Q: What are the target and the starting design?

A: The target is a TIGR04540 family protein from Bacillales: MQVKMFYRTQREVGIIINQIVDAYWDEEICEKGLINQITRLYTNNKDRIYKGNEFTTVLKQQCGKRRLEVVERIINMQQTKQSIHK

The starting design is an 81-residue minibinder: PTEFEERMERLEELKGLGSFWRALARAFREHGDDKDKLLEAIMDIVEGSPELSDENINDIYDAWDDDEDALKALVLRLANQ

Here is the predicted structure of the unmutated complex.
Amino acid sequence: MQVKMFYRTQREVGIIINQIVDAYWDEEICEKGLINQITRLYTNNKDRIYKGNEFTTVLKQQCGKRRLEVVERIINMQQTKQSIHK
Amino acid sequence: PTEFEERMERLEELKGLGSFWRALARAFREHGDDKDKLLEAIMDIVEGSPELSDENINDIYDAWDDDEDALKALVLRLANQ
């Protein structure tokens, strides 16, 4: 699965999140692949994923709680690493 | 009818609106009490719109996170352009 660097809309990002997380749950990609793709998506599309400290409402509705919990754990892990290096 | 619906109707009478803006106004009227259905309808309407740039679409979604009055004001502004 190839993830683009940038997506047009919050809904497009939600669709890609669903594809990535569903591929992981279906064992089509491994945990390292999941982490890499979510991290790349987040790094390049932050304003489509978060508004303040919350996922955008579009993502909440598009992705659902279960997928976003996976995404949030990965993002928090990466932010902790970034805070340590700063 | 709400103030938003009245203002959209006045724009239709004054300059005409494309089917996109009429569909958007209808979504607010039909789904005003069900926010989940309203957002889904808005997403379906705006994502293929010839009237909106990608930035305009995301501004609408961001306004949804702010409040309904901000969203309606944005829609009216964009429809009046």

All structures and binding outcomes here are computed, not measured. The binder's third and fourth helices lie against the target's Arg8 to Arg11, Lys51, and a helical patch including Thr57, Val58 and Gln61.

Q: The first step is Asn58Phe. Would it impair recognition of the target?

A: Yes, recognition is predicted to suffer. The binder's Asn58, in helix 4, hydrogen-bonds to the backbone of the target's Arg8 and Gln10. A phenyl ring cannot make those bonds, which may be why no reliable binding position emerges.

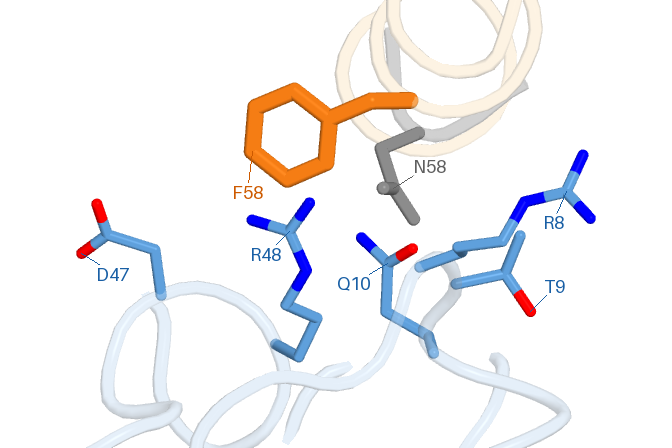
Asn58Phe near Arg8, Thr9 and Gln10, with the old side chain gray, the new one orange and target residues blue. These views use one predicted model apiece and draw its polar contacts as dashes; the description keeps to bonds found in a majority of the models.

Q: How does Tyr61Phe stack up against the best design so far?

A: Behind it in predicted binding. Tyr61, in helix 4, rests against the target's Gln10 and Val58. Removing just its hydroxyl leaves the placement uncertain, which those contacts alone don't explain.

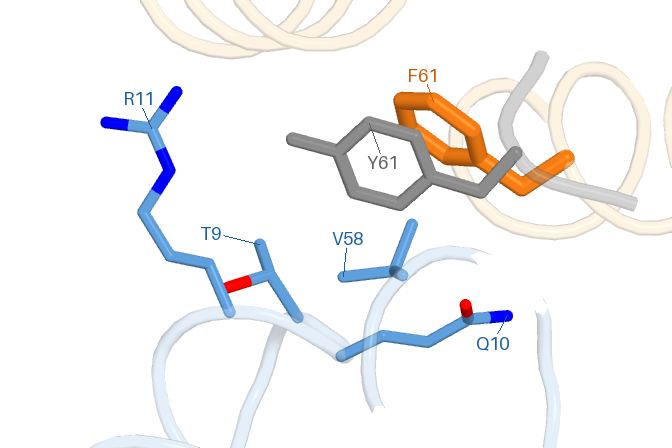
Tyr61Phe near the target's Gln10 and Val58.

Q: Were the binder to carry Asp36Phe, Glu40Tyr, Met43Tyr and Glu47Pro, how would it fare?

A: Likely far worse. These helix 3 positions face the target's Gln61, Val58, Arg11 and Thr9, and the variant has no dependable fit. Bulky rings may crowd that face and proline may distort the helix, but their effects can't be separated.

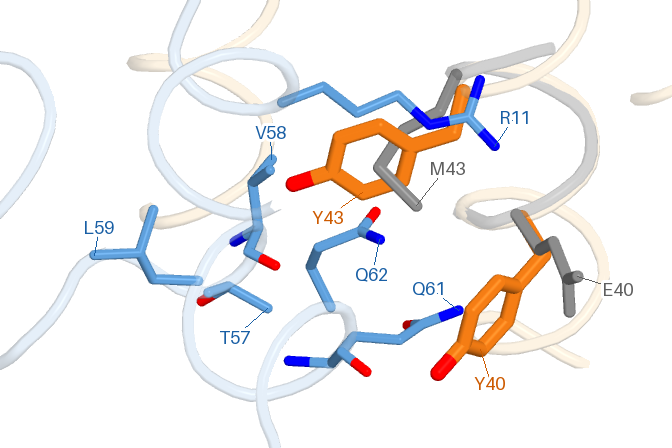
Met43Tyr and Glu40Tyr laid onto the earlier pose, near the target's Arg11, Val58 and Gln61.

Q: Should I worry about Asp44Asn, Glu47Phe, Asn58Asp and Asp65Tyr together?

A: Yes, binding is predicted to worsen greatly, with no convincing complex. The original side chains form a salt bridge to the target's Arg11 and hydrogen bonds to Thr9, the Arg8 and Gln10 backbone, and Thr57. Disturbing so much polar pairing could account for it.

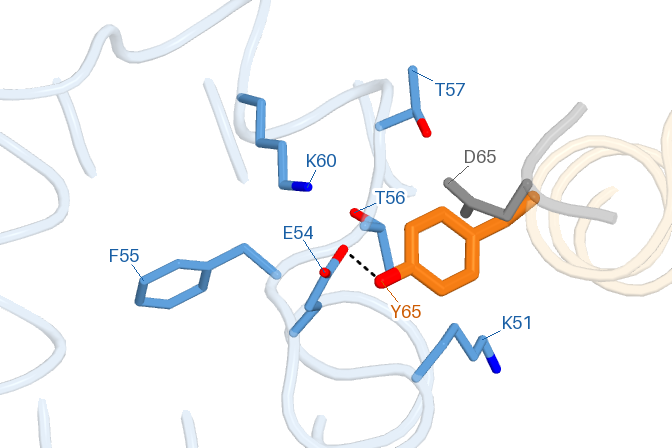
Asp65Tyr near the target's Lys51 and Thr57.

Q: Glu47Ser alone would impair recognition. True?

A: True, and severely, by prediction. Glu47 hydrogen-bonds to the target's Thr9 and lies against Arg11. Serine is uncharged and probably too short to reach both, and the binder's position becomes unclear.

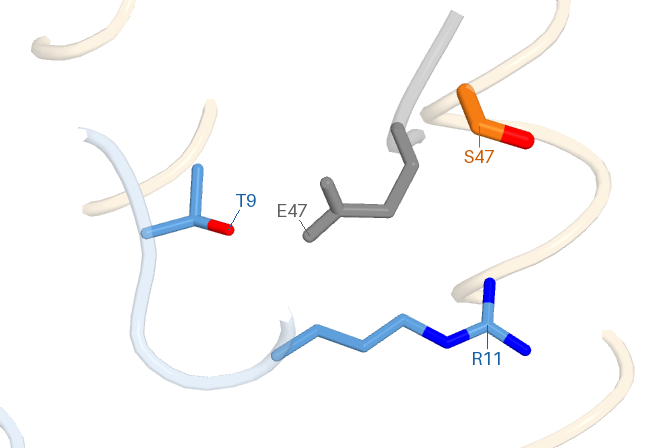
Glu47Ser laid onto the earlier pose, near the target's Thr9 and Arg11.

Q: How does a variant with Asp36Asn, Asn58Pro, Asp65Glu and Asp66Tyr compare?

A: Far behind in computed binding, with no trustworthy placement. It gives up Asn58's hydrogen bonding and Asp66's salt bridge to the target's Lys51, while altering the residues that bond to Gln61 and Thr57. Any of these could contribute.

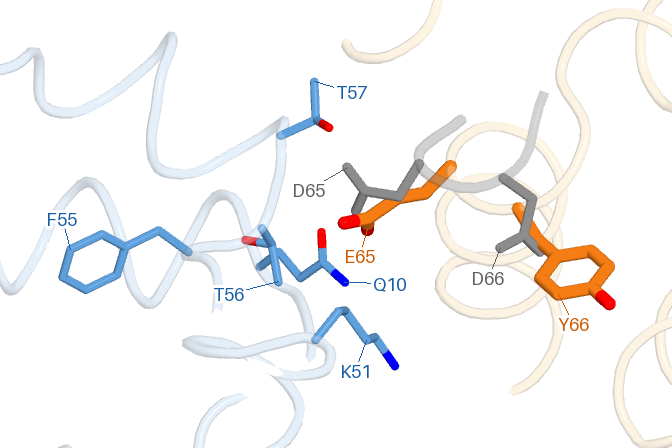
Asp65Glu and Asp66Tyr near the target's Lys51 and Thr57.

Q: How would the binder fare with Met43Tyr, Asp44Glu, Glu47Ser and Trp64Thr?

A: Likely worse, without a settled fit. The first three positions surround the target's Arg11, while Trp64 leans on Thr57. Glu47Ser is a plausible contributor, though it does more predicted harm alone, so the effects don't simply add.

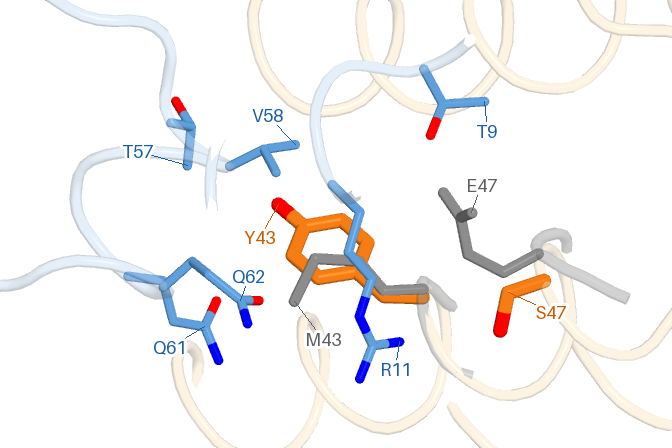
Met43Tyr and Glu47Ser near the target's Thr9, Arg11 and Val58.

Q: Might Leu39Glu wreck binding?

A: It is predicted to weaken it. Leu39, in helix 3, nestles against the target's Thr57, Val58 and Gln61. Burying a charge there is probably costly, and no clear binding position remains.

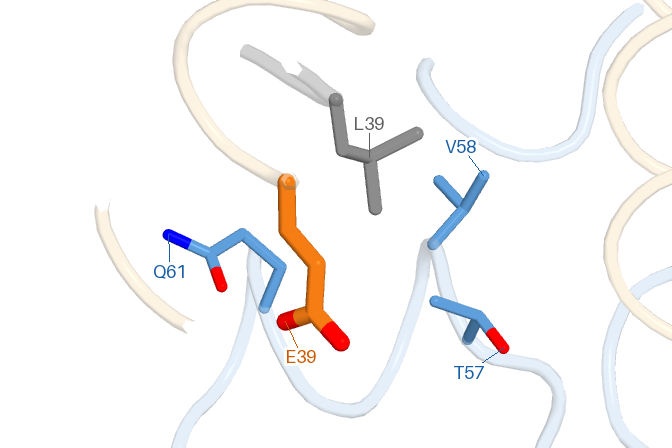
Leu39Glu near the target's Thr57, Val58 and Gln61.

Q: Would Trp64Ile impair recognition?

A: No, recognition is predicted to improve, and this becomes the best design so far. Trp64, in helix 4, presses on the target's Thr57, whereas isoleucine only grazes it. The binder's Met43 and Asp62 lose backbone hydrogen bonds to Arg11 and Lys51, and its Arg7 nears the like-charged Lys51. These contacts don't explain the gain.

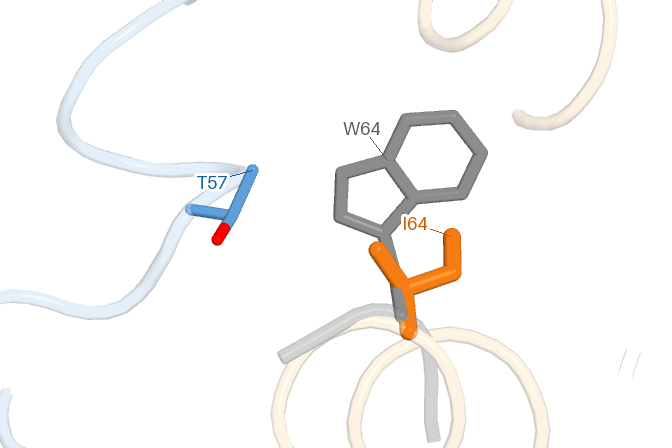
Trp64Ile beside the target's Thr57.

Q: How does Tyr61Ile stack up against that design?

A: Far behind in predicted binding, with no credible placement. A shorter, branched side chain probably can't reproduce tyrosine's fit against the target's Gln10 and Val58.

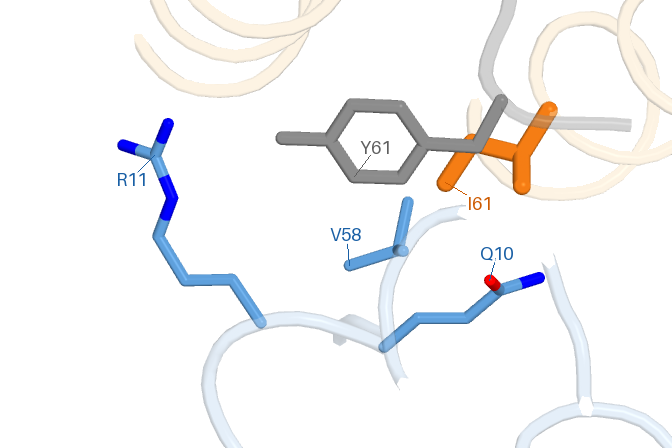
Tyr61Ile near the target's Gln10 and Val58.

Q: Were the binder to carry Leu38Thr, how would it fare?

A: Likely on par, so Leu38 stays. Although the position is in helix 3, neither side chain makes lasting contact with the target.

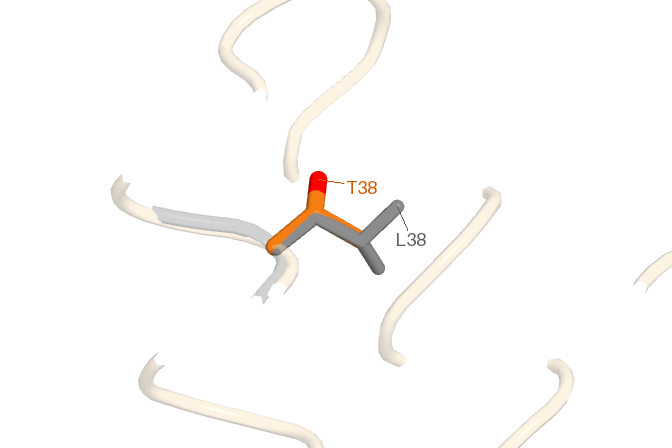
Leu38Thr, with no target residue close enough to draw.

Q: Is Tyr61Thr cause for worry?

A: Yes, binding is predicted to worsen. Threonine hydrogen-bonds to the target's Gln10 but gives up tyrosine's packing. The binder's Glu47 and Leu52 gain bonds to Arg11 and Arg8, while its Leu39 leaves Val58 and its Glu40 loses its links to Arg11 and Gln61. Taken with the phenylalanine and isoleucine results, this suggests both ring and hydroxyl matter.

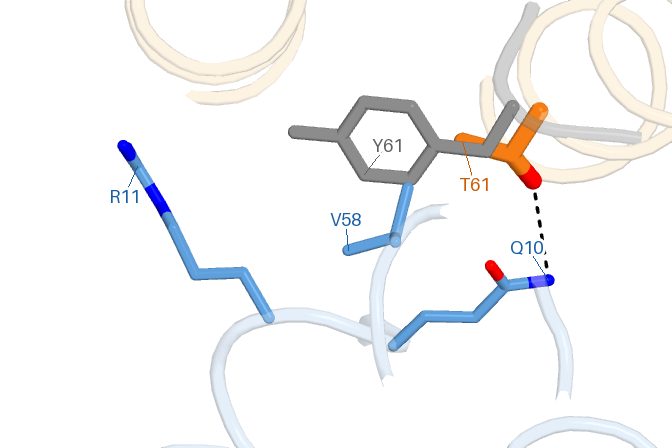
Tyr61Thr near the target's Gln10 and Val58.

Q: Asp54Pro would impair recognition. True?

A: Not true; predicted recognition improves, and the substitution is carried forward. Proline still rests on the target's Arg8 but forfeits aspartate's salt bridge, and the binder's Asn58 stops packing against Thr9. Proline often suits the beginning of a helix, so it may steady helix 4, though the contacts show no reason for the gain.

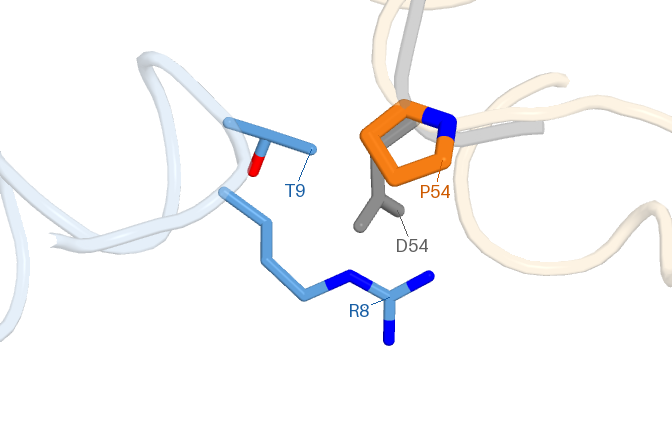
Asp54Pro near the target's Arg8 and Thr9.

Q: How does Pro54Glu with Ile57His, Asp65Gln and Asp66Tyr compare with the best design so far?

A: Far behind in modelled binding, and the complex is uncertain. These helix 4 substitutions replace the residues packed against the target's Arg8 and Thr9 and remove the acids beside Thr57 and Lys51. No single one can be blamed.

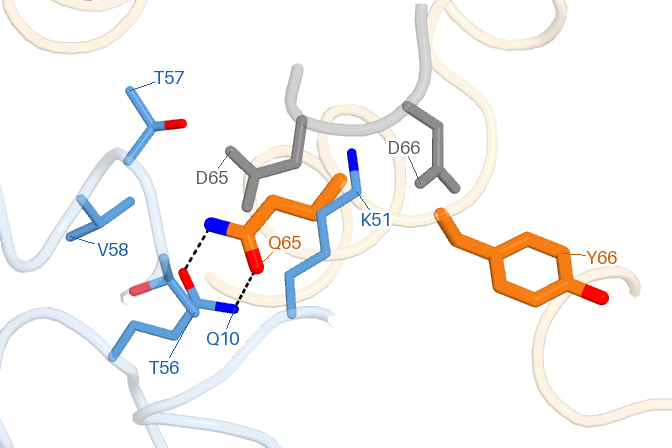
Asp65Gln and Asp66Tyr near the target's Lys51 and Thr57.

Q: How would the binder fare with Arg7Glu, Glu47Arg, Asp62Lys and Asp66Val?

A: Likely far worse, with no reliable fit. Arg7Glu could relieve repulsion from the target's Lys51, but Asp62 and Asp66 both form salt bridges to that lysine in the best design so far. Losing those and placing positive charges near Lys51 and Arg11 probably outweighs any relief.

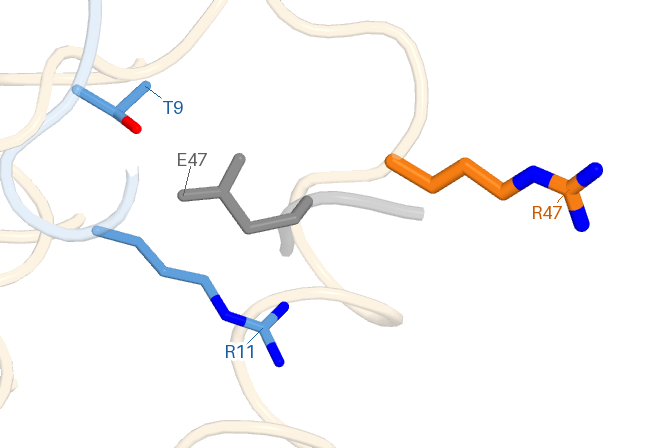
Glu47Arg laid onto the earlier pose, near the target's Thr9 and Arg11.

Q: Should I fear for binding with Pro1Gln, Glu12Ala, Phe20Leu and Glu40Asp?

A: No, they are predicted to enhance it, and all four are kept. The first three make no sustained target contact. The shorter Asp40 retains the hydrogen bond to the target's Gln61 but loses the salt bridge to Arg11, while the binder's Asp36 now packs against Gln61. A snugger fit there or a better-behaved fold might help, but the credit belongs to the group.

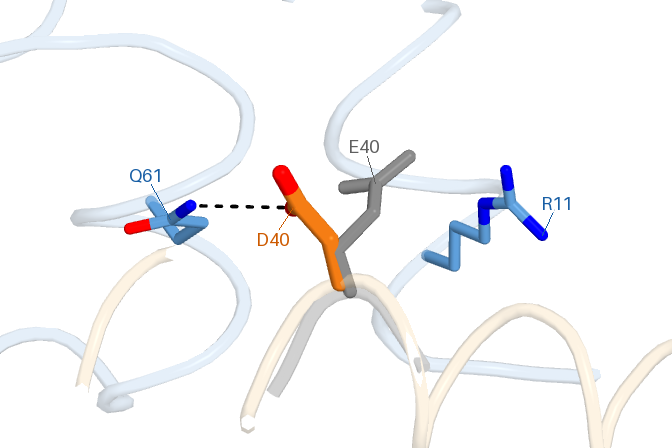
Glu40Asp near the target's Arg11 and Gln61.

Q: Would Asp65Asn impair recognition?

A: Yes, according to the prediction. Asparagine preserves the hydrogen bonds to the side chain and backbone of the target's Thr57, and adds contact with Lys51. The lost negative charge may be what matters, since it can strengthen such bonds and complement the nearby lysine.

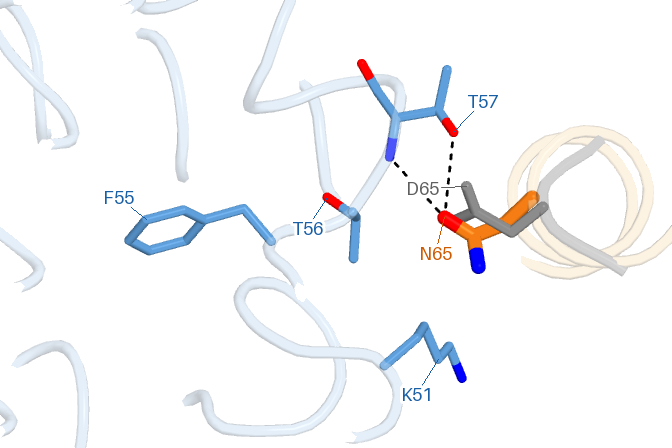
Asp65Asn near the target's Lys51 and Thr57.

Q: How does Asp62Asn stack up?

A: Roughly level in predicted binding, so Asp62 stays. Asparagine keeps the hydrogen bond to the target's Gln10 and also rests against Lys51, suggesting that a neutral polar group suffices here.

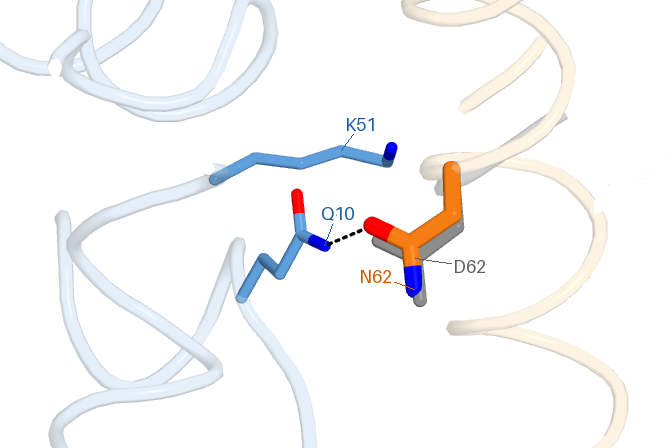
Asp62Asn near the target's Gln10 and Lys51.

Q: Which design comes out best overall?

A: The one carrying Trp64Ile, Asp54Pro, Pro1Gln, Glu12Ala, Phe20Leu and Glu40Asp. It is predicted to bind far better than the start, with a confidently modelled interface: QTEFEERMERLAELKGLGSLWRALARAFREHGDDKDKLLDAIMDIVEGSPELSPENINDIYDAIDDDEDALKALVLRLANQ

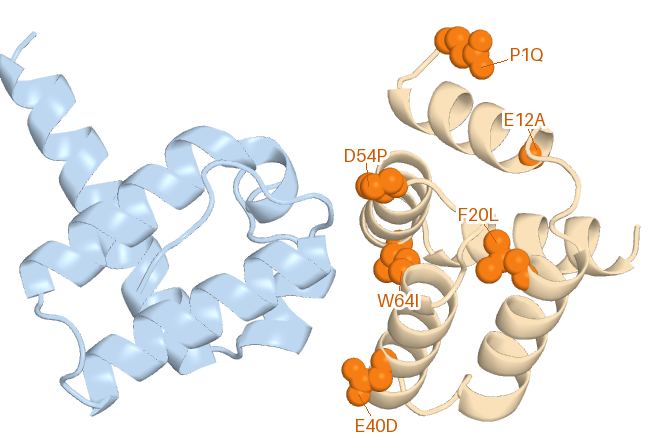
The final complex, with the target pale blue, the binder pale orange and the changed side chains as orange spheres.

Q: What does this target want from a binder?

A: The predictions favor a hydrophobic patch edged with acidic and polar groups. On the binder, that means Leu39 and Tyr61 against the target's Val58, Glu47 reaching Thr9 and Arg11, Asn58 bonding to the Arg8 and Gln10 backbone, and a charged Asp65 at Thr57. They prefer proline to aspartate at 54 and isoleucine to tryptophan at 64, and accept aspartate or asparagine at 62.

Met43, Asp44 and Ile57 meet the target's Thr9 to Arg11 stretch, Asp36 and Asp40 meet Gln61, and Asp66 pairs with Lys51, though none is changed alone. The predictions argue against a charge at 39, a short side chain at 47, a bulky ring at 58, trimming Tyr61, neutralizing Asp65, or replacing several contact residues at once.